# Recognizing a charged helical surface on an SCP domain

Acidic and basic side chains crowd this site, interspersed with small nonpolar patches. A binder must strip water from those groups and repay the cost with well-placed hydrogen bonds and close packing. The target is an SCP domain-containing protein from Plagiorchiida, possibly a single domain of it, and the binder is an antibody Fv. All structures and binding outcomes here are computed predictions, not measurements.

Target sequence: MQFGLGCITLTLLLVSGLSKITEREKHSLLTLHNQAREKALLGKILGQPAALRMPMMVWDDRLAQKAEIWSNKCTVGHDSKSDRADPRWSWVGQNFAAGGSVELGFNLWFNEHSSYNISTLKCNGVCGHYTQIIWADSTSLGCGVTDCPRSTFLYGKSIVCNYGPG

Starting Fv: VH: EVQLVESGGGLIQPGGSLRLSCVVSGFSLRLSELSWIRQAPGKGLEWVSVIYGENHIGYADSVKGRFTISRDSSQNTLYLQMNSLRAEDTAVYYCARNDFDDYAWGQGTLVTVSS VL: DIQMTQSPSPLSASVGDRVTITCQASQDVSNYVNWYQQKPGKAPKLLIHDATNLQAGVPSRFSGSGSGTDFTFTISSLQPEDIATYYCQQLADLPYTFGGGTKVEIK

Predicted starting complex, target first:
């Protein structure tokens, strides 16, 4: 007597705490970057010369997926270069911020322009977030944003943006 | 002084077409999030469509395939092309800017779809 | 689509009353909820953006709170000029749905 045993146990992995960037946050971060890059092109950033070229960046879902994974960990800092790697580029850049809104986080990155000298490529302080925003070769942007519990993350939102190339 | 001014509304028969215009001033049209919202007589607000960035466009299911949002940055004008109009499309149509903390609404233009 | 369930509707209150209107989202919308006032024959006016941020020129008797799925709009002391219909809207994800509205009347 033959019987078929077709019991496949589907283990549903409950991914608690995972969140996706909202359309609002995606719009905000893409727009803020492209507005800053337009200012760079027009010479409207205080203390910085006009850029020769500064193409608009487009959203990239693969960059965003990896940014989301890191953002969901609610950890201050950057992931590893290998974690965000993408075969389209030799280097994927990243900006990290913590704050109450994506606009505040972006402004922390962008306001580093006050410490950066493009003529000498020298920085008085921290400038890597600003230089990534205005990196003319960057074509693609993808971000993750997580509303982190206060018990694990005092700052509110974990904001991670990946850049192709960096 | 941000302004948005809608026009192009009117009376149209079912199955007809209209193009609404929203002329903007006081901000950059190209990089802004712009929406169409409508309100049927005596009813609540209904989101219709949005455009932002270079290629990001959304539509309410009730208008998808019939309405097309577009913009012309050289004319500072947002458009809503409305085809295959139905009686339930009768509403005041507002254009609105929804950029972060930069919000503005036009005064609206009335579209009436009736036999 | 994210449903925005707004209550009460309608609402009657006396001048000087504290008025509370709630919106519940069918899924997490972070803090991306706006509150609008609409008087008859007029375009909606934004009062509060991103759940808690009062627009410039809006009287301090208006306030908003909440995040995630539960949002509250409050008029601390209702004035005659506050007779209007109030709407919430989520702007977290497309489509950017509105609540059904709350018509506030003076009794």
């Amino acid at each position: 007597m033959q019987f078929g045993l077709g019991c496949i146990t589907l283990t549903l992995l409950l991914v608690s705490g995972l969140s996706k960037i909202t359309e609002r946050e995606k719009h905000s971060l893409l727009t803020l970057h492209n507005q800053a890059r337009e200012k760079a092109l027009l010479g409207k950033i205080l203390g910085q010369p006009a850029a020769l070229r500064m193409p608009m960046m487009v959203w990239d879902d693969r960059l965003a997926q990896k940014a989301e994974i890191w953002s969901n960990k609610c950890t201050v800092g950057h992931d590893s270069k290998s974690d965000r790697a993408d075969p389209r580029w030799s280097w994927v850049g990243q900006n990290f911020a913590a704050g109450g809104s994506v606009e505040l986080g972006f402004n922390l990155w962008f306001n580093e322009h006050s410490s950066y000298n493009i003529s000498t490529l020298k920085c008085n302080g921290v400038c890597g977030h600003y230089t990534q925003i205005i990196w003319a070769d960057s074509t693609s942007l993808g971000c993750g944003v997580t509303d982190c519990p206060r018990s694990t993350f005092l700052y509110g939102k974990s904001i991670v943006c990946n850049y192709g190339p960096g | 002084e941000v302004q948005l001014v809608e026009s192009g509304g009117g009376l149209i028969q079912p199955g007809g077409s209209l193009r609404l215009s929203c002329v903007v001033s006081g901000f950059s049209l190209r990089l802004s999030e712009l929406s169409w919202i409508r309100q049927a007589p005596g009813k609540g607000l209904e989101w219709v469509s949005v455009i932002y960035g270079e290629n990001h466009i959304g539509y309410a299911d009730s208008v998808k395939g019939r309405f097309t949002i577009s913009r012309d940055s050289s004319q500072n004008t947002l458009y809503l092309q409305m085809n295959s109009l139905r009686a339930e499309d009768t509403a005041v149509y507002y254009c609105a800017r929804n950029d972060f903390d930069d919000y503005a609404w036009g005064q609206g233009t009335l579209v009436t779809v009736s036999s | 689509d994210i449903q925005m369930t707004q209550s009460p509707s309608p609402l009657s209150a006396s001048v000087g009353d504290r008025v509370t209107i709630t919106c519940q989202a069918s899924q997490d919308v972070s803090n991306y909820v706006n509150w609008y006032q609409q008087k008859p024959g007029k375009a909606p006016k934004l009062l509060i953006h991103d759940a808690t941020n009062l627009q410039a020129g809006v009287p301090s008797r208006f306030s908003g709170s909440g995040s995630g799925t539960d949002f509250t709009f409050t008029i601390s002391s209702l004035q005659p000029e506050d007779i209007a219909t109030y709407y919430c809207q989520q702007l977290a994800d497309l489509p950017y749905t509105f609540g059904g509205g709350t018509k506030v009347e003076i009794k």

Numbering runs sequentially along each chain, without an antibody numbering scheme. Each round mutates the best design so far, called the reference.

## The aromatic contacts and the CDR-L3 backbone

In round 1, the predicted affinity conferred by light-chain Y32R trails far behind that of the reference. The CDR-L1 tyrosine packs against target R24 and E25 and hydrogen-bonds to E25. Arginine could pair with the glutamate, but it removes the ring and brings positive charge beside R24, which may explain why no reliable pose emerges.

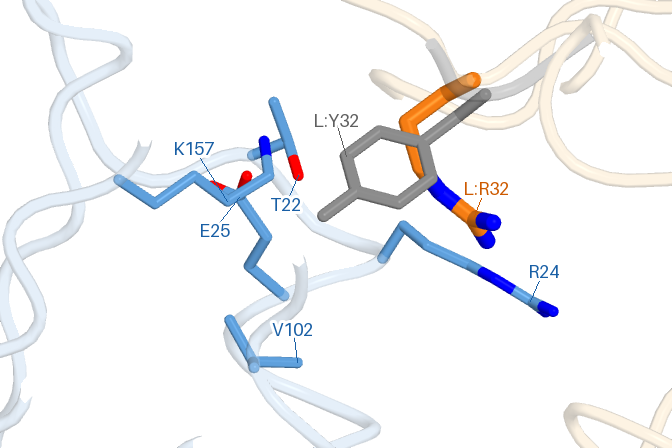
Light-chain Y32R, laid onto the earlier pose, near target T22, R24, E25 and K157, with old side chains gray, new ones orange and target residues blue. Each close-up shows one of several predicted models, with close polar atoms joined by dashes; a bond that most other predictions lack is treated as absent in the text.

In round 2, introducing heavy-chain Y52W with light-chain S30N is predicted to lower binding sharply. Heavy-chain Y52, in CDR-H2, hydrogen-bonds to target E23 and rests on H27, while light-chain S30 hydrogen-bonds to target D147 and K157. Both mutations trade a hydroxyl for something larger, and either could be why the variant cannot be placed confidently.

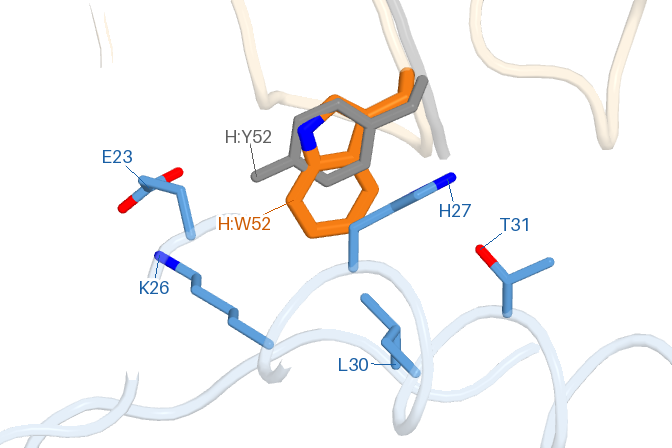
Heavy-chain Y52W beside target E23, K26, H27, L30 and T31.

Round 3 combines heavy-chain R30S/F100G with light-chain A92Y, and predicted binding drops steeply. Serine cannot make the salt bridge from heavy-chain R30 to target E38. Glycine gives up the CDR-H3 ring that packs on target S28, T31, L32 and E103, and tyrosine adds bulk to CDR-L3. With the pose uncertain, these effects cannot be separated.

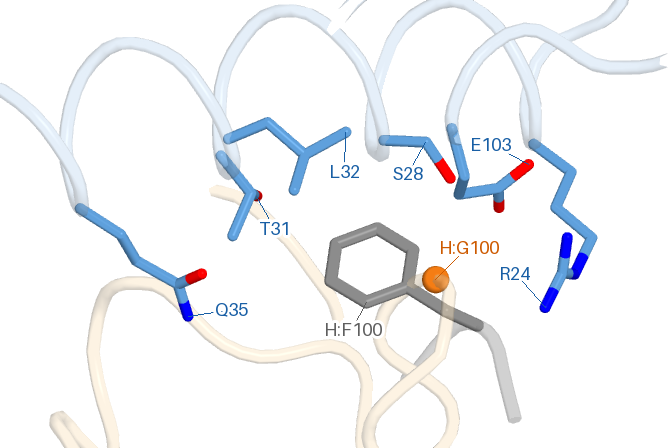
Heavy-chain F100G near target S28, T31, L32 and E103.

Following light-chain A92Y alone in round 4, the complex shows severely impaired binding in the model. The alanine packs on target T22, and its backbone hydrogen-bonds to the backbone at target E23 and R24. Such pairing requires close approach, which a bulky ring probably obstructs. This mutation suffices to leave the pose unresolved.

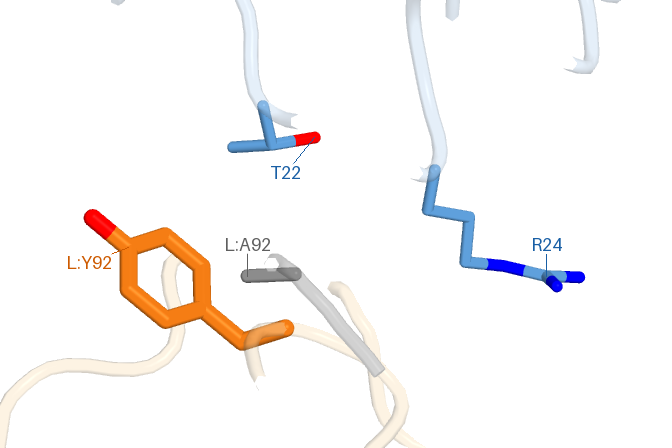
Light-chain A92Y beside target T22 and R24.

In round 5, the predicted outcome for heavy-chain N98E with light-chain A92Y is a large loss against the reference. Heavy-chain N98, in CDR-H3, has a backbone-mediated hydrogen bond with target R24. A glutamate might attract that arginine, but it restores no dependable pose, and the accompanying tyrosine masks its own effect.

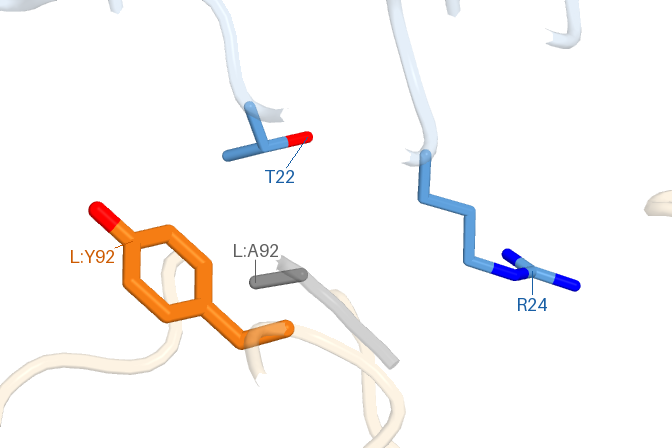
Light-chain A92Y in the double mutant, with target T22 and R24.

## CDR-L2 and the heavy-chain face along the helix

In round 6, the modelled affinity conferred by light-chain D50R falls below that of the reference, still the starting Fv. The CDR-L2 aspartate has no steady target contact, whereas arginine packs on target E103, and light-chain Y32 gains a hydrogen bond there. However, heavy-chain L31 leaves target Q35, and heavy-chain F100 leaves target S28 and T31. The new contacts seem to come at the expense of helix packing.

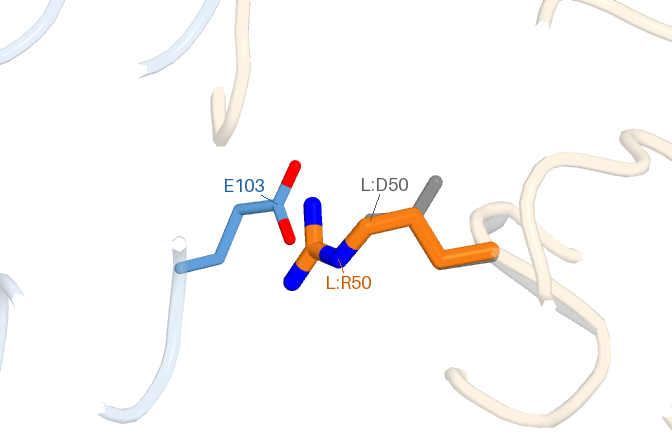
Light-chain D50R and target E103, with the old binder laid onto the new pose.

In round 7, introducing heavy-chain L31Y/N98D with light-chain A92N is expected to weaken binding greatly. The CDR-H1 leucine packs on target Q35 and M56, while the other mutated positions both bond to target R24. No credible pose remains. Enlarging light-chain A92 is again a suspect, though nothing isolates it here.

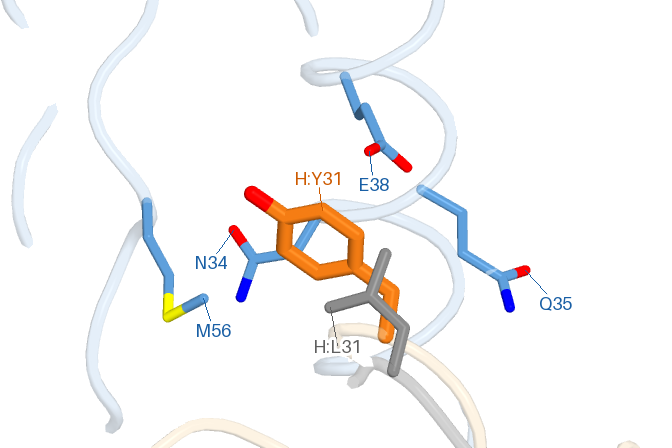
Heavy-chain L31Y among target N34, Q35, E38 and M56.

Round 8 brings heavy-chain L31F/E54D, and predicted binding goes up. The phenylalanine lies along target T31, Q35 and E38, giving up the leucine's contact with M56. In CDR-H2, the glutamate has no steady partner, but the shorter aspartate packs against and hydrogen-bonds to target H27, with a backbone-mediated bond to T31.

Elsewhere, heavy-chain H56 gains packing on target H27, heavy-chain Y52 loses its bond to target E23, and heavy-chain F100 shifts from target T31 and L32 toward R24. A flat ring and a short polar group plausibly fit the helix better, although neither earns separate credit. The pair becomes the reference.

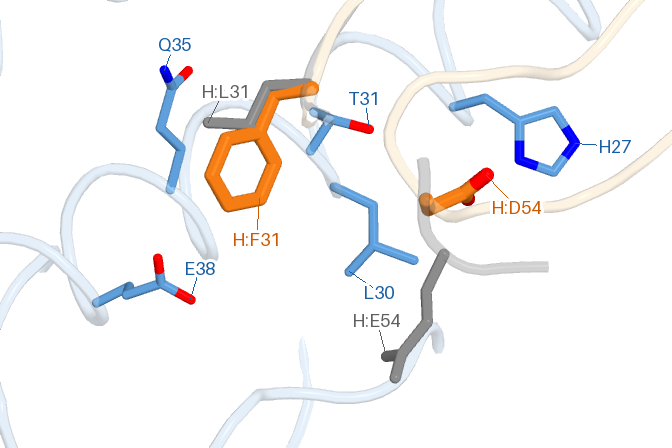
Heavy-chain L31F/E54D along target H27, L30, T31, Q35 and E38, with the old binder laid onto the new pose.

Following heavy-chain D54H with light-chain N31R/L91W in round 9, the complex shows much poorer predicted binding. Histidine replaces the carboxylate facing target H27, arginine replaces an asparagine bonded to the positively charged target K157, and tryptophan enlarges a leucine packed on target R24. Crowding or repulsion could each account for the lack of a trustworthy pose.

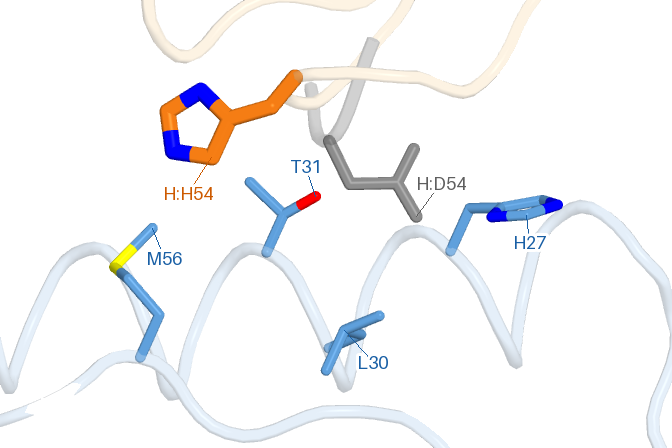
Heavy-chain D54H, laid onto the earlier pose, near target H27, L30, T31 and M56.

## The flanks of CDR-H1 and CDR-L3

In round 10, the computed binding outcome for heavy-chain S28T is essentially a wash. Neither serine nor threonine holds a steady target contact. Heavy-chain D54 gains packing on target L30, while light-chain D93 loses its bond to the backbone of target E23. The reference stays.

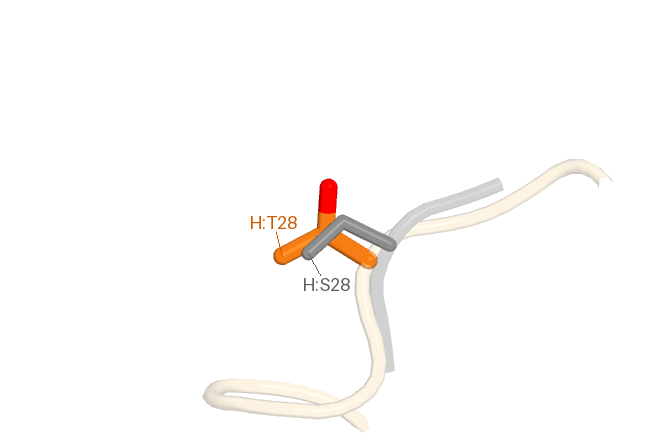
Heavy-chain S28T, with no target residue close enough to be drawn.

In round 11, the predicted affinity conferred by heavy-chain S28T/L29I with light-chain D93N exceeds that of the reference. Neither heavy-chain position steadily touches the target, before or after. The asparagine keeps the aspartate's bond to the backbone of target E23 and adds packing on T22, while light-chain A92 regains its own contacts with both.

Removing negative charge beside a glutamate may help, as may reshaping CDR-H1. Since heavy-chain S28T alone changes little, the gain probably involves the other mutations. All three are carried forward.

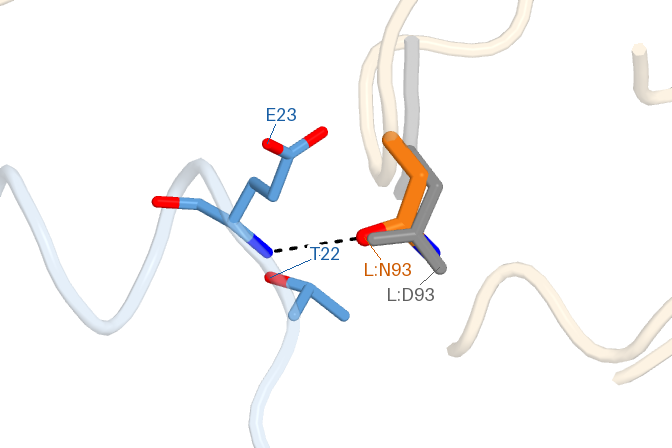
Light-chain D93N beside target T22 and E23.

In round 12, introducing light-chain Y96H is predicted to raise binding. The CDR-L3 tyrosine only grazes target R24, and histidine has no steady target contact, so the effect is presumably indirect. Heavy-chain F100 gains packing on target E103, and an unfavorable approach of heavy-chain D101 to that glutamate disappears. Light-chain Y32 and N93 gain packing on target R24 and E23, respectively. Although light-chain D50 loses a salt bridge to target R24, this variant becomes the reference.

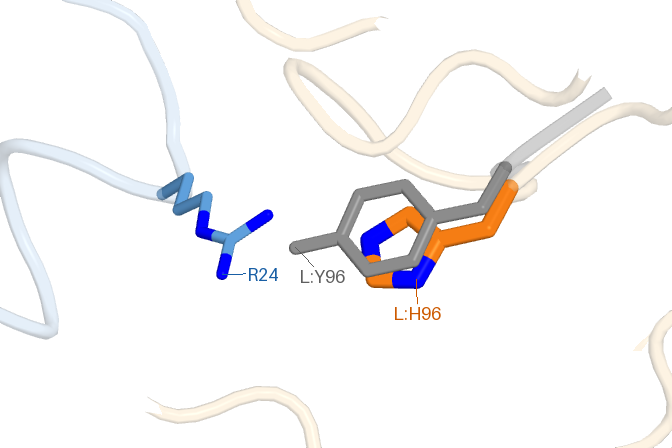
Light-chain Y96H and target R24.

## The target's H27 patch and the surface around E103

Round 13 joins heavy-chain D54G to light-chain N31K/N93D, and predicted binding goes down. Glycine merely brushes target T31, abandoning the aspartate's hold on H27 and L30. The lysine bonds to the backbone of target G100 in place of the asparagine's bond to K157. Light-chain D93 keeps the backbone bond to target E23 but loses packing there. Any of these changes could contribute.

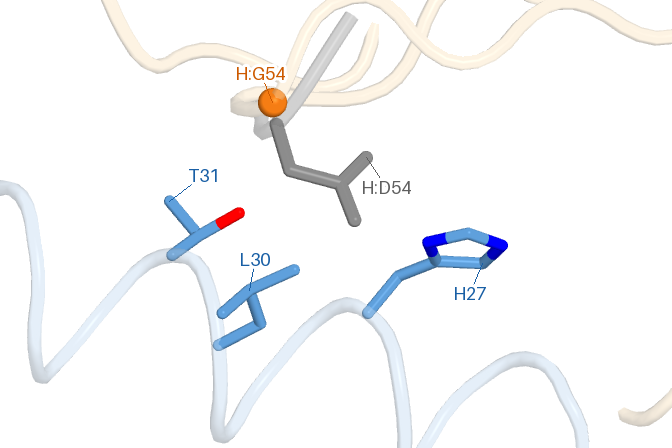
Heavy-chain D54G near target H27, L30 and T31.

Following heavy-chain H56Y/F100W in round 14, the complex shows roughly unchanged binding in the model. Tyrosine packs on target H27 as histidine does, and tryptophan retains target E103 and L104 while losing S101. Both positions appear to accept another aromatic ring, at least together, and the reference stands.

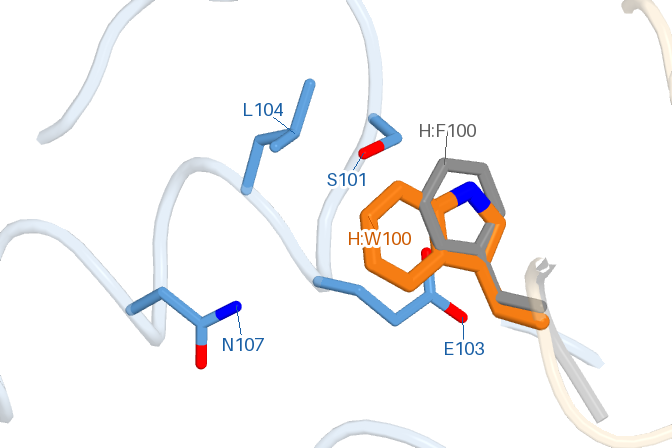
Heavy-chain F100W near target S101, E103, L104 and N107.

In round 15, the predicted outcome for heavy-chain F31E/D54V with light-chain L94F is a heavy loss. Glutamate replaces the ring spanning target T31, N34, Q35 and E38, and may repel E38. Valine has no polar side chain to offer target H27, and phenylalanine adds bulk where leucine packs on target E23. The pose is too uncertain to apportion blame.

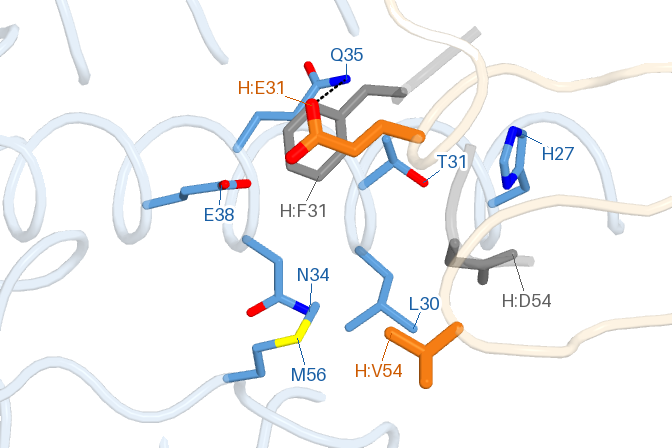
Heavy-chain F31E/D54V along target H27, T31, N34, Q35 and E38.

In round 16, the expected affinity conferred by light-chain D50M about equals that of the reference. Aspartate skims target R24, and methionine skims target G100 and S101. Heavy-chain F100 gains packing on target L32, but hydrogen bonds from heavy-chain Y103 to target R24 and from light-chain N31 to target K157 lapse. The acid seems dispensable, yet its replacement brings no advantage and is not kept.

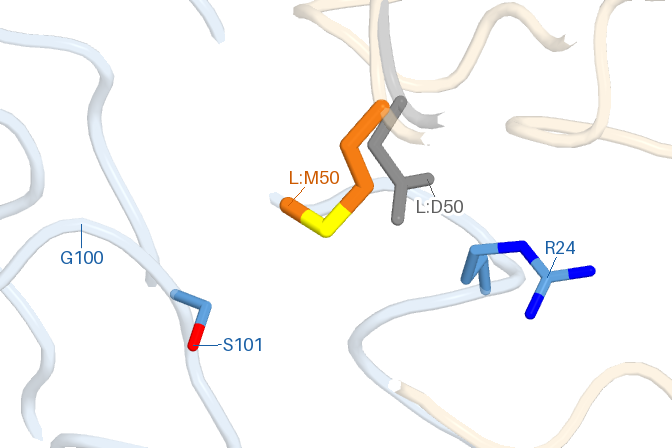
Light-chain D50M near target R24, G100 and S101.

## What the site asks of a binder

The best design is that of round 12, carrying heavy-chain S28T/L29I/L31F/E54D and light-chain D93N/Y96H. Its interface is confidently modelled, and its predicted binding is far better than that of the starting Fv.

Final Fv: VH: EVQLVESGGGLIQPGGSLRLSCVVSGFTIRFSELSWIRQAPGKGLEWVSVIYGDNHIGYADSVKGRFTISRDSSQNTLYLQMNSLRAEDTAVYYCARNDFDDYAWGQGTLVTVSS VL: DIQMTQSPSPLSASVGDRVTITCQASQDVSNYVNWYQQKPGKAPKLLIHDATNLQAGVPSRFSGSGSGTDFTFTISSLQPEDIATYYCQQLANLPHTFGGGTKVEIK

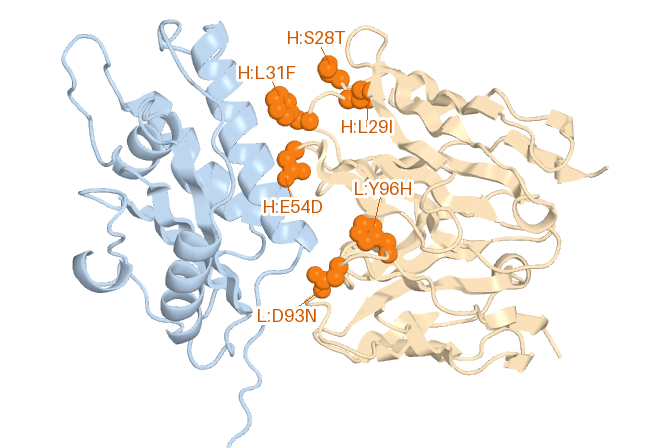
The whole final complex, with the target pale blue, the binder pale orange and side chains that differ from the start as orange spheres.

On the heavy chain, the predictions favor F31 lying along the helix together with a short, hydrogen-bonding D54 at target H27. Aromatic rings at heavy-chain positions 52 and 56 also cover target H27, and one at position 100 meets target E103 and L104. Heavy-chain R30 and E33 supply opposite charges to target E38 and R24.

On the light chain, they favor Y32 against target R24 and E25, and a small A92 that lets the backbones pair. The preferred design also has neutral N93 and L94 at target E23, small polar S30 and N31 at target K157, and histidine in place of tyrosine at position 96.

The clearest substitutions to avoid are light-chain Y32R and A92Y, followed by D50R, each predicted to weaken binding on its own. Evidence against replacing heavy-chain F31 or D54 comes only from combined mutations. Overall, the predictions favor close fit and compatible charge over simply adding bulk or contacts.